Interviewer: The target is a caspase-2-like protein from Haliotis, possibly a single domain of it: MEAVHRDILRKNHSCLVQAIKHVEEVVDKLVQFEVLTIFMKAEIIEKPRTFFDRVRALLDTLPRRGPQAYTLFCKALEECGEIQAMTLLGLETEYPHGHDDLGGYLCMDSIPLRPRTQFKSGSIPFSLGLCR

The starting binder is a nanobody of 118 residues: QVQLQESGGGLVQPGGSLRLSCAASGSTRYIFEMGWYRQVPGKERELVATIVNLGLTEFADSARGRFTISRGNAKNTVYLQMNNLKPEDTAVYYCWSENYRTGIGGTWGQGTQVTVSS

Computed backbone of the complex, before any changes:
């Protein structure tokens, strides 16, 4: 992972832990993309006792997973509908939101992200955390 | 598809300056990183500088302190300001972009020649 990508993950670590809603689905995508092994999935999902510790384990593993790990993490977030995490990373989404410039350094001490509106093409039921 | 168009290359004396520009067009919505690589004949392309959509930058050691990278107001343009140029900076400079939807490898421009000689 490039130094600039490691810095992004480090500076946004606490906010990403709060933002990721479907950590096992994101990890499954990263296994599919060959960023993570099945053994790493077990350590990230099965060894930690809490949901938040699973997200921390994922974020702590990614910097060691090669030069494409950040790009494929961004892809996995989008495929899993992780809109809040994507917004923290300044990524465009298929769901049309009013994007404020968050600077990517906004964290727990910042005003929460504000969804602007929902459109019919981006209307995803609240219970959907599905990866596409 | 993303297309990258470079400009600003040329011949300059040692100690001189150049500003390279790169404009992205096409499917630019999902670009999260843009930057510059350079290649000397017979060698692999090497990183010069990158900038991410969040404004963070990275430089090769040879460029740090002499070069700056910035984005244009439209976010689809990247600039490389090269100061205090040296003969070893002579290379073909390639604009590069990464898109999280199109996968690994990113997109390359056609290159612009930078020549530093007296």
């Amino acid at each position: 992972m490039e130094a600039v990508h490691r810095d992004i993950l480090r500076k946004n670590h606490s906010c990403l832990v709060q933002a990721i809603k479907h950590v096992e689905e994101v990890v499954d995508k990263l296994v599919q993309f060959e960023v993570l092994t099945i053994f790493m999935k077990a350590e990230i999902i099965e060894k930690p006792r809490t949901f938040f510790d699973r997200v921390r384990a994922l974020l702590d593993t990614l910097p060691r997973r090669g030069p494409q790990a950040y790009t494929l993490f961004c892809k996995a977030l989008e495929e899993c509908g992780e809109i809040q995490a994507m917004t923290l990373l300044g990524l465009e989404t298929e769901y049309p939101h009013g994007h404020d410039d968050l600077g990517g350094y906004l964290c727990m001490d910042s005003i929460p992200l504000r969804p602007r509106t929902q459109f019919k093409s981006g209307s995803i039921p609240f219970s959907l955390g599905l990866c596409r | 598809q993303v297309q990258l168009q470079e400009s600003g290359g040329g011949l300059v004396q040692p100690g001189g300056s150049l500003r390279l520009s790169c404009a992205a067009s096409g499917s630019t919505r999902y670009i999260f990183e843009m930057g510059w690589y350079r290649q000397v004949p017979g060698k692999e392309r090497e990183l010069v500088a990158t900038i991410v959509n969040l404004g963070l930058t990275e430089f090769a050691d040879s460029a740090r302190g002499r070069f700056t990278i910035s984005r244009g107001n439209a976010k689809n343009t990247v600039y490389l300001q090269m100061n205090n140029l040296k003969p070893e900076d002579t290379a073909v400079y390639y604009c590069w972009s990464e898109n999280y939807r199109t996968g690994i490898g990113g997109t390359w421009g056609q290159g612009t020649q930078v020549t530093v000689s007296s």

Where does it sit?

Designer: On a patch of helices and neighbouring loop. In CDR1, Phe32 lies against target Tyr70 and Thr71. CDR2 gathers hydrophobic side chains around target Ile8, while CDR3 brings Tyr100 and Arg101 to target Glu78. Numbering runs sequentially along each chain, without an antibody scheme, and residues are the binder's unless I call them the target's. Every structure and outcome here is computed, and none is measured.

Interviewer: What does Y100W+T102R do?

Designer: It is predicted to destabilize the complex greatly, leaving no reliable pose. Tyr100 normally rests against target Cys74, Glu78, Met86 and Leu91 and hydrogen-bonds to the backbone of target Glu92, while Thr102 has no steady contact. Either the larger ring or the added charge could be responsible.

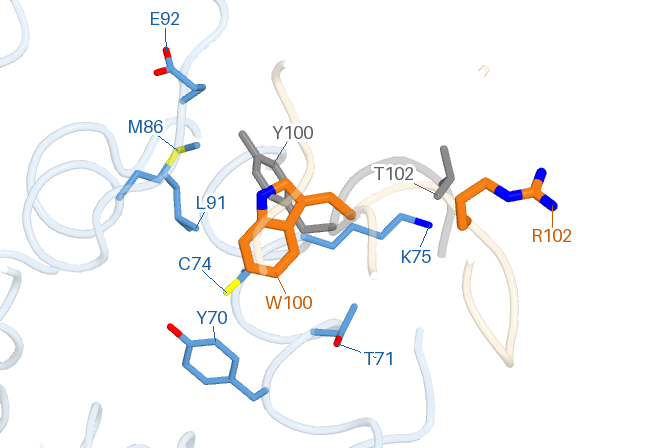
Y100W+T102R is overlaid on the parent pose near target Cys74 and Leu91, with old side chains gray, new ones orange and target residues blue. In every panel, a dashed line is a polar contact in that particular model; the discussion ignores those that don't recur across predictions.

Interviewer: And Y30K+E33L?

Designer: Strong destabilization is predicted, with no convincing placement. Tyr30 leans on target Glu92, and Glu33 hydrogen-bonds to target His5. Lysine might suit an acidic neighbour, but leucine's side chain cannot make that hydrogen bond, which may be part of the cost.

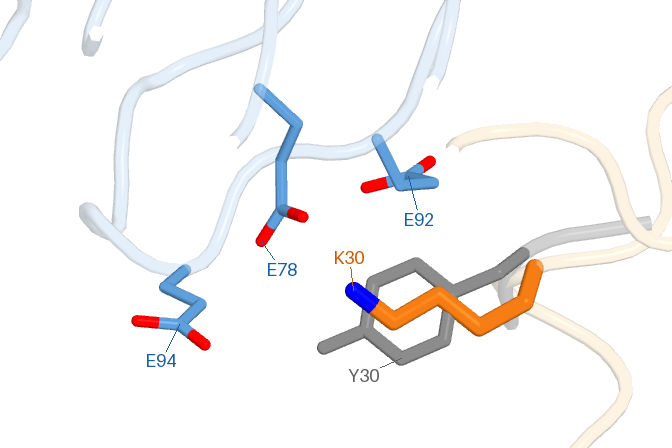
Y30K is overlaid on the parent pose near target Glu78, Glu92 and Glu94.

Interviewer: How about L54K+L56R in CDR2?

Designer: This pair is predicted to destabilize the complex severely, and the pose becomes uncertain. Both leucines cover target Ile8, with Leu54 also reaching target Leu89 and Leu56 target Asp7. Burying charges against hydrophobic residues is probably expensive, even with an aspartate nearby.

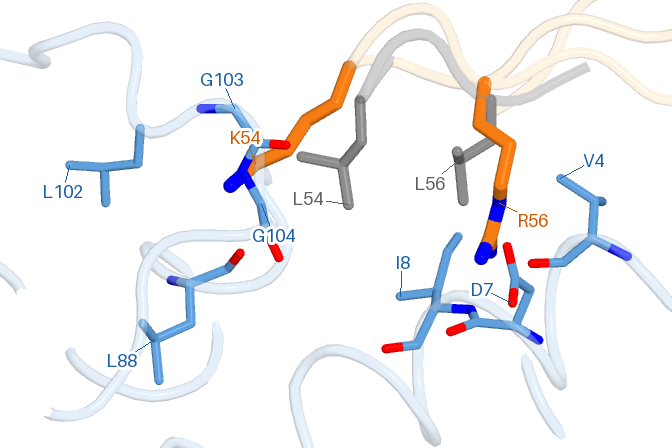
L54K+L56R is overlaid on the parent pose near target Val4, Asp7 and Ile8.

Interviewer: What happens with L56F+Y100M?

Designer: The complex is predicted to be much less stable, with no dependable pose. Phenylalanine adds bulk beside target Ile8, and methionine gives up Tyr100's ring and hydroxyl. Hydrophobic character alone seems insufficient at one or both positions.

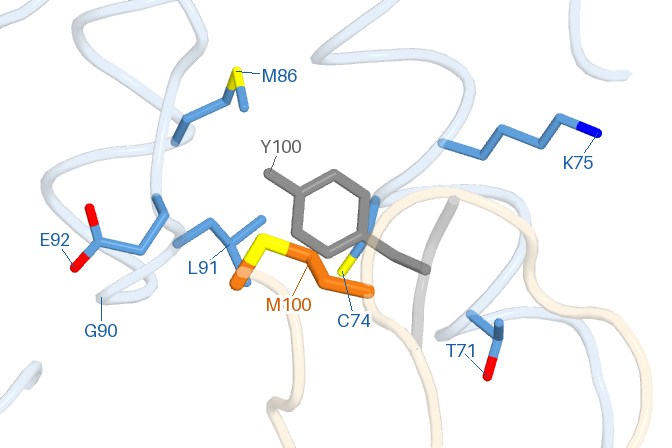
Y100M is overlaid on the parent pose near target Cys74, Met86 and Leu91.

Interviewer: And R29L+E98Y?

Designer: It is predicted to destabilize the complex sharply, and the binder finds no clear position. Arg29 forms a salt bridge with target Glu92 and hydrogen-bonds to the backbone of target Thr93, interactions a leucine side chain cannot supply. Tyrosine might also crowd target Thr71, where Glu98 rests.

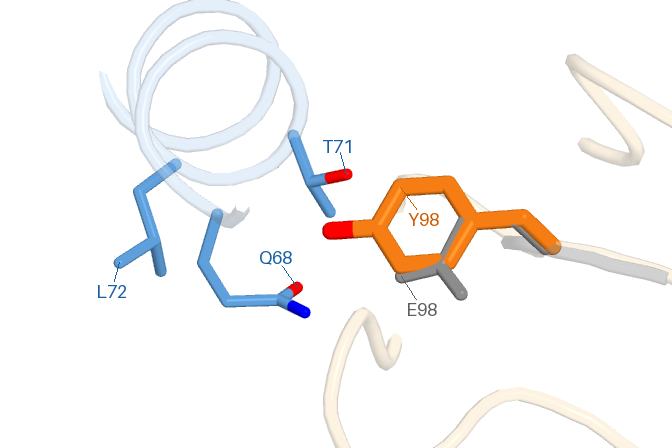
E98Y is overlaid on the parent pose near target Gln68, Thr71 and Leu72.

Interviewer: What about Y100W+I104T?

Designer: This variant is predicted to stabilize the complex and becomes the parent sequence, on which further edits are made. Trp100 keeps tyrosine's packing partners, adds target Glu92, and hydrogen-bonds to target Glu78 in place of the target backbone. Thr104 touches target Gln68 as isoleucine does, perhaps suiting that polar neighbour better. Since Y100W also appears with T102R, the accompanying edit evidently matters.

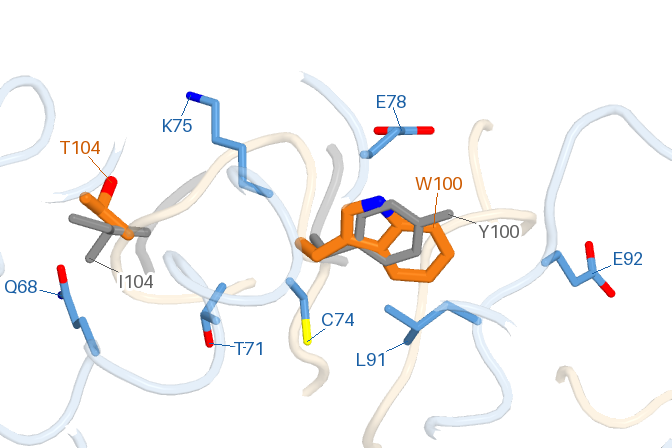
Y100W+I104T is shown with target Gln68, Cys74, Glu78 and Glu92.

Interviewer: From there, what does V52T+W100Y do?

Designer: A large destabilization is predicted, without a trustworthy pose. Threonine puts a hydroxyl where Val52 meets target Val4 and Ile8, and tyrosine shrinks the ring beside target Met86. Both are modest changes, and the contacts don't explain so large a loss.

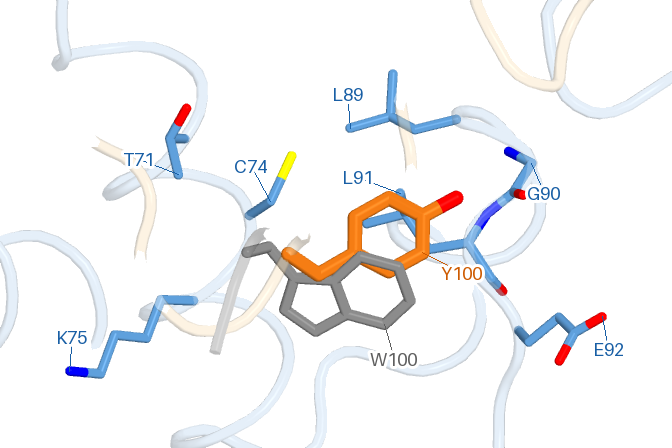
W100Y is overlaid on the parent pose near target Cys74, Leu91 and Glu92.

Interviewer: And Y30G+W100Y?

Designer: Together they are predicted to stabilize the complex, and both enter the parent sequence. Tyr30 by now only grazes target Glu78, and Gly30 only grazes target Glu92, so that ring appears dispensable. Tyr100 loses tryptophan's contact with target Met86 but hydrogen-bonds to both target Glu78 and the backbone of target Glu92. Neither edit can take the credit alone.

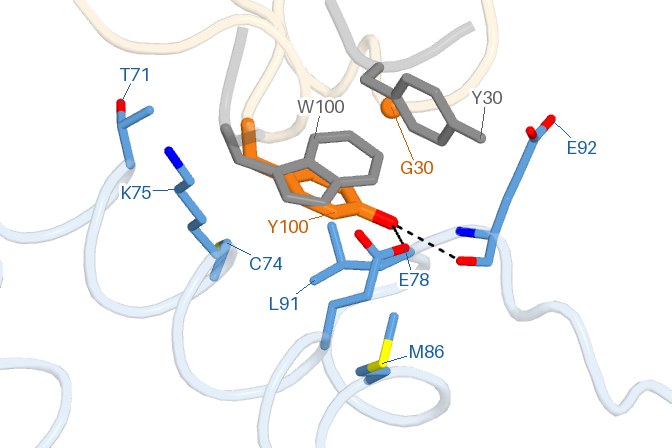
Y30G+W100Y is shown with target Glu78, Met86 and Glu92.

Interviewer: How does L56N+Y100R fare?

Designer: It is predicted to destabilize the complex heavily, leaving the pose unresolved. Asparagine puts a polar amide where leucine covers target Ile8. Arginine could in principle pair with target Glu78, but may replace an aromatic ring poorly against target Cys74 and Leu91.

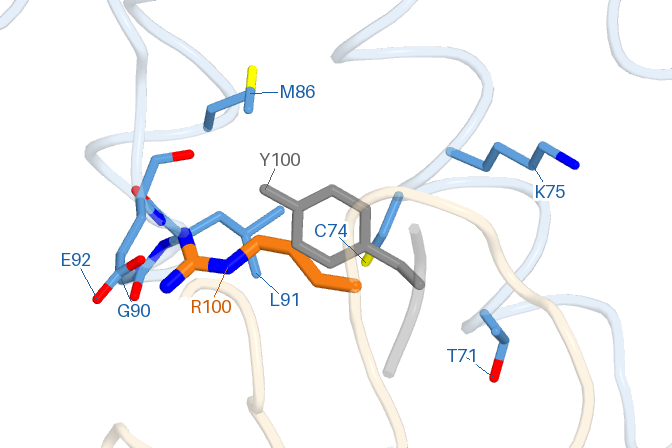
Y100R is overlaid on the parent pose near target Cys74, Lys75 and Leu91.

Interviewer: What about F32L+T104S?

Designer: That variant is predicted to destabilize the complex. Leu32 keeps phenylalanine's contacts with target Tyr70 and Thr71 and adds target Cys74. However, Thr104 lies against target Gln68, Thr71 and Leu72, whereas serine merely brushes the glutamine. The binder shifts, with Tyr100 gaining target Thr71 and Lys75 and Leu56 leaving target Asp7. Threonine's methyl group may provide useful packing.

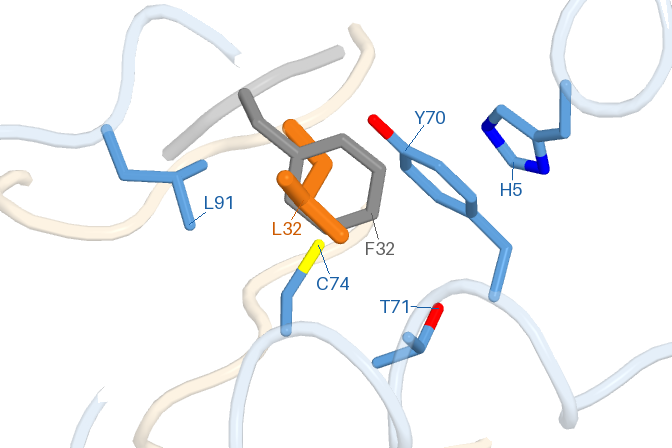
F32L is shown with target Tyr70, Thr71 and Cys74.

Interviewer: And L56N+Y100L?

Designer: The prediction is a strongly destabilized complex with no settled pose. Leu100 cannot reproduce tyrosine's side-chain hydrogen bonding, and Asn56 again brings polarity beside target Ile8. With L56N in this variant and the Y100R one, the blame cannot be pinned on position 100.

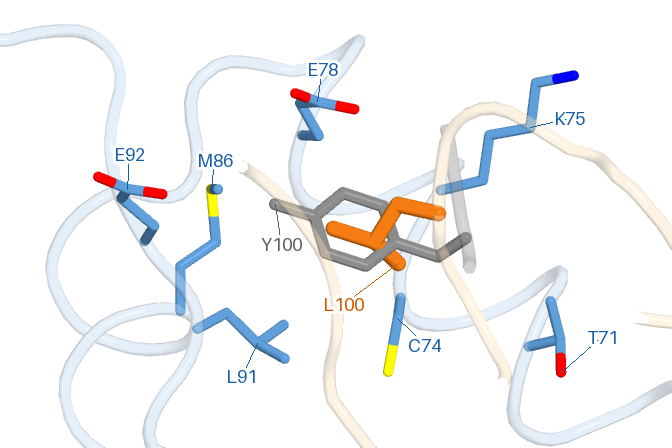
Y100L is shown with target Cys74, Glu78 and Leu91.

Interviewer: What comes of L56F+T104Q?

Designer: These edits are predicted to destabilize the complex. Phe56 retains leucine's contacts with target Asp7 and Ile8 and reaches target Lys11, and Arg29 gains a salt bridge to target Glu94. But Gln104 holds none of threonine's contacts around target Gln68, which may outweigh those gains.

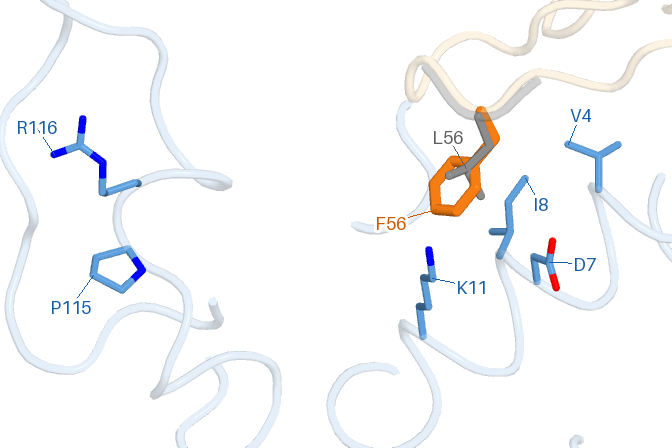
L56F is shown with target Asp7, Ile8 and Lys11.

Interviewer: And V52T+E58R?

Designer: This pair is predicted to stabilize the complex and joins the parent sequence. Glu58 scarcely reaches target Ala3 and Val4, whereas Arg58 lies against target Glu2 and forms a salt bridge, a plausible source of the gain. Thr52 keeps valine's contacts with target Val4 and Ile8, so threonine is tolerated in this setting. Meanwhile Leu56 trades target Asp7 for target Val4, and Tyr100 takes over from Glu98 against target Thr71.

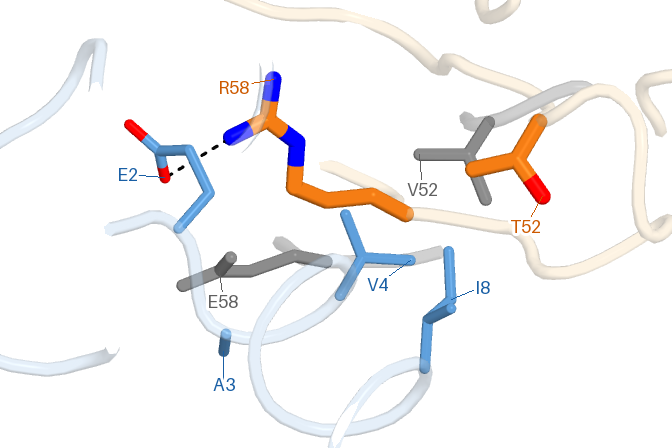
V52T+E58R is shown with target Glu2, Val4 and Ile8.

Interviewer: What does G103T+T104V do?

Designer: Predicted stability is about the same, so the parent sequence stays. Gly103 skims target Thr71, and Thr103 has no lasting contact. Val104 loses threonine's hydrogen bond to target Gln68 but packs against target Gln68, Thr71 and Leu72. Glu98 regains target Thr71, and Tyr100 its bond to the backbone of target Glu92. A small branched shape may matter more at 104 than the hydroxyl.

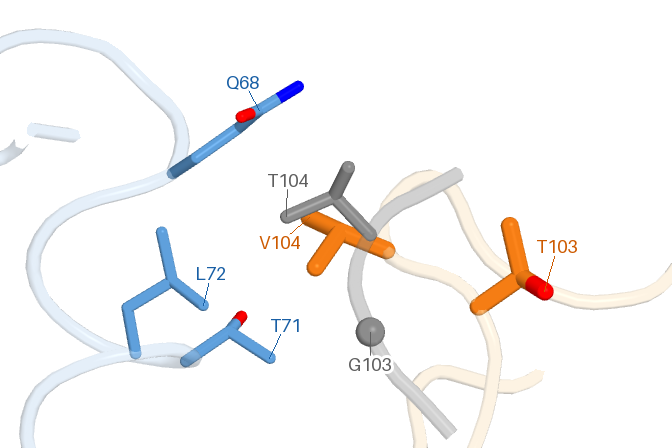
G103T+T104V is shown with target Gln68, Thr71 and Leu72.

Interviewer: How about R58E+Y100W?

Designer: It is predicted to destabilize the complex greatly. The salt bridge disappears, and Glu58 puts a negative charge close to target Glu2. Trp100 keeps the hydrogen bond to target Glu78 and most of tyrosine's packing, so the charge reversal is the likelier cause.

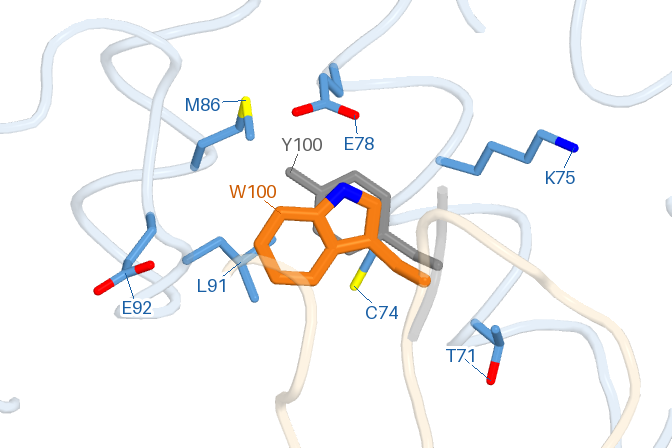
Y100W is shown with target Cys74, Glu78, Met86 and Leu91.

Interviewer: And R58E+G106E?

Designer: Here too, a large destabilization is predicted. Glu58 loses the bridge to target Glu2 and only skims target Val4. The binder moves, and Thr104 lets go of target Gln68. Position 106 has no steady contact before or after, though replacing glycine could alter the loop. Losing Arg58 in both variants suggests that its charge matters.

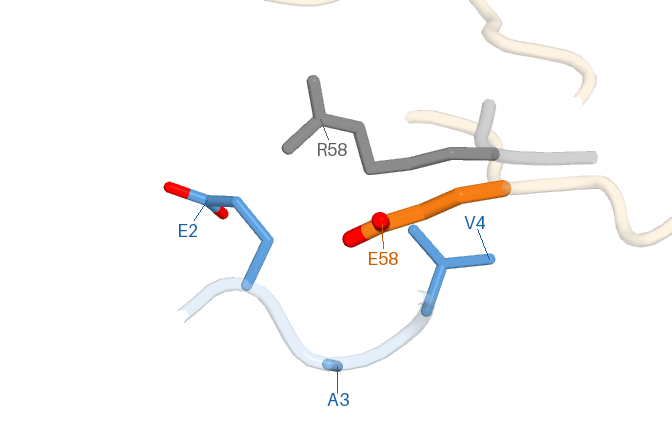
R58E is shown with target Glu2, Ala3 and Val4.

Interviewer: What about L56V+Y100H?

Designer: The complex is predicted to be far less stable, and no credible pose emerges. Valine has less reach than leucine toward target Val4 and Ile8. Histidine's smaller, more polar ring may not span target Thr71, Cys74, Lys75, Glu78 and Leu91 as tyrosine does.

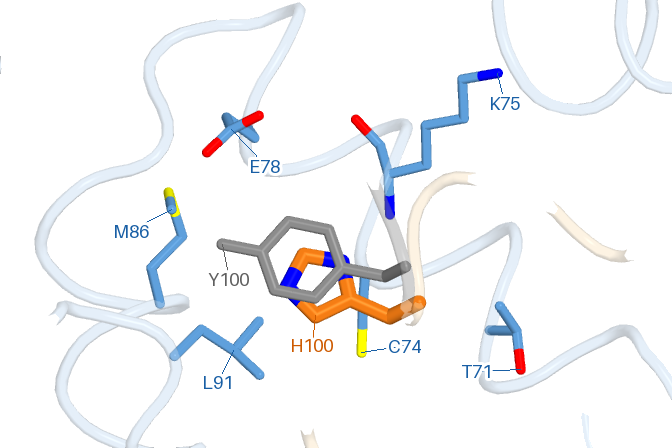
Y100H is overlaid on the parent pose near target Cys74, Glu78 and Leu91.

Interviewer: Which design comes out best overall?

Designer: The one carrying Y30G+V52T+E58R+I104T, which is predicted to form a far more stable complex than the starting binder, with a confidently modelled interface. Its sequence is: QVQLQESGGGLVQPGGSLRLSCAASGSTRGIFEMGWYRQVPGKERELVATITNLGLTRFADSARGRFTISRGNAKNTVYLQMNNLKPEDTAVYYCWSENYRTGTGGTWGQGTQVTVSS

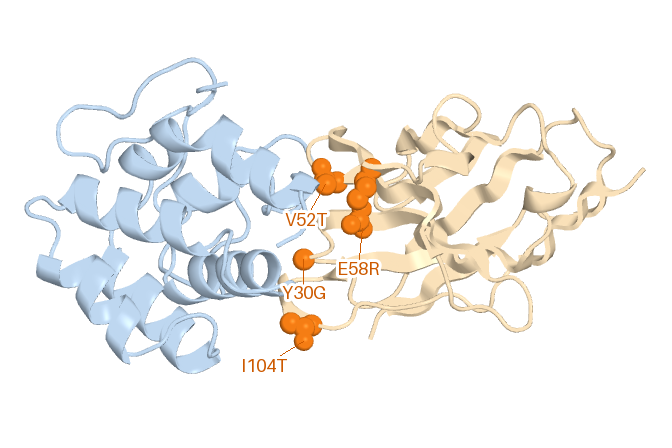
The whole final complex is shown with the target pale blue, the binder pale orange and side chains that differ from the start as orange spheres.

Interviewer: So what does this target want from a binder?

Designer: The edits all come in pairs, so preferences at single positions are inferences. In CDR2, the predictions favor Leu54 and Leu56, with a small branched residue at 52, covering target Val4, Ile8 and Leu89. Beside that hydrophobic patch, they favor arginine at 58 opposite target Glu2.

In CDR3, they favor a large aromatic residue at 100, tyrosine or in some settings tryptophan, that can lie against target Cys74 and Leu91 and hydrogen-bond to target Glu78. Threonine or valine suits 104, next to target Gln68 and Leu72.

Several original contacts persist: Phe32 against target Tyr70 and Thr71, Glu33 bonded to target His5, Asn53 bonded to the backbone around target Gly90, and Arg101 paired with target Glu78. Position 30 appears to need no side chain.

The predictions argue against an acid at 58, charged or polar replacements for the CDR2 leucines, smaller or nonaromatic residues at 100, and side chains at 104 that give up its packing.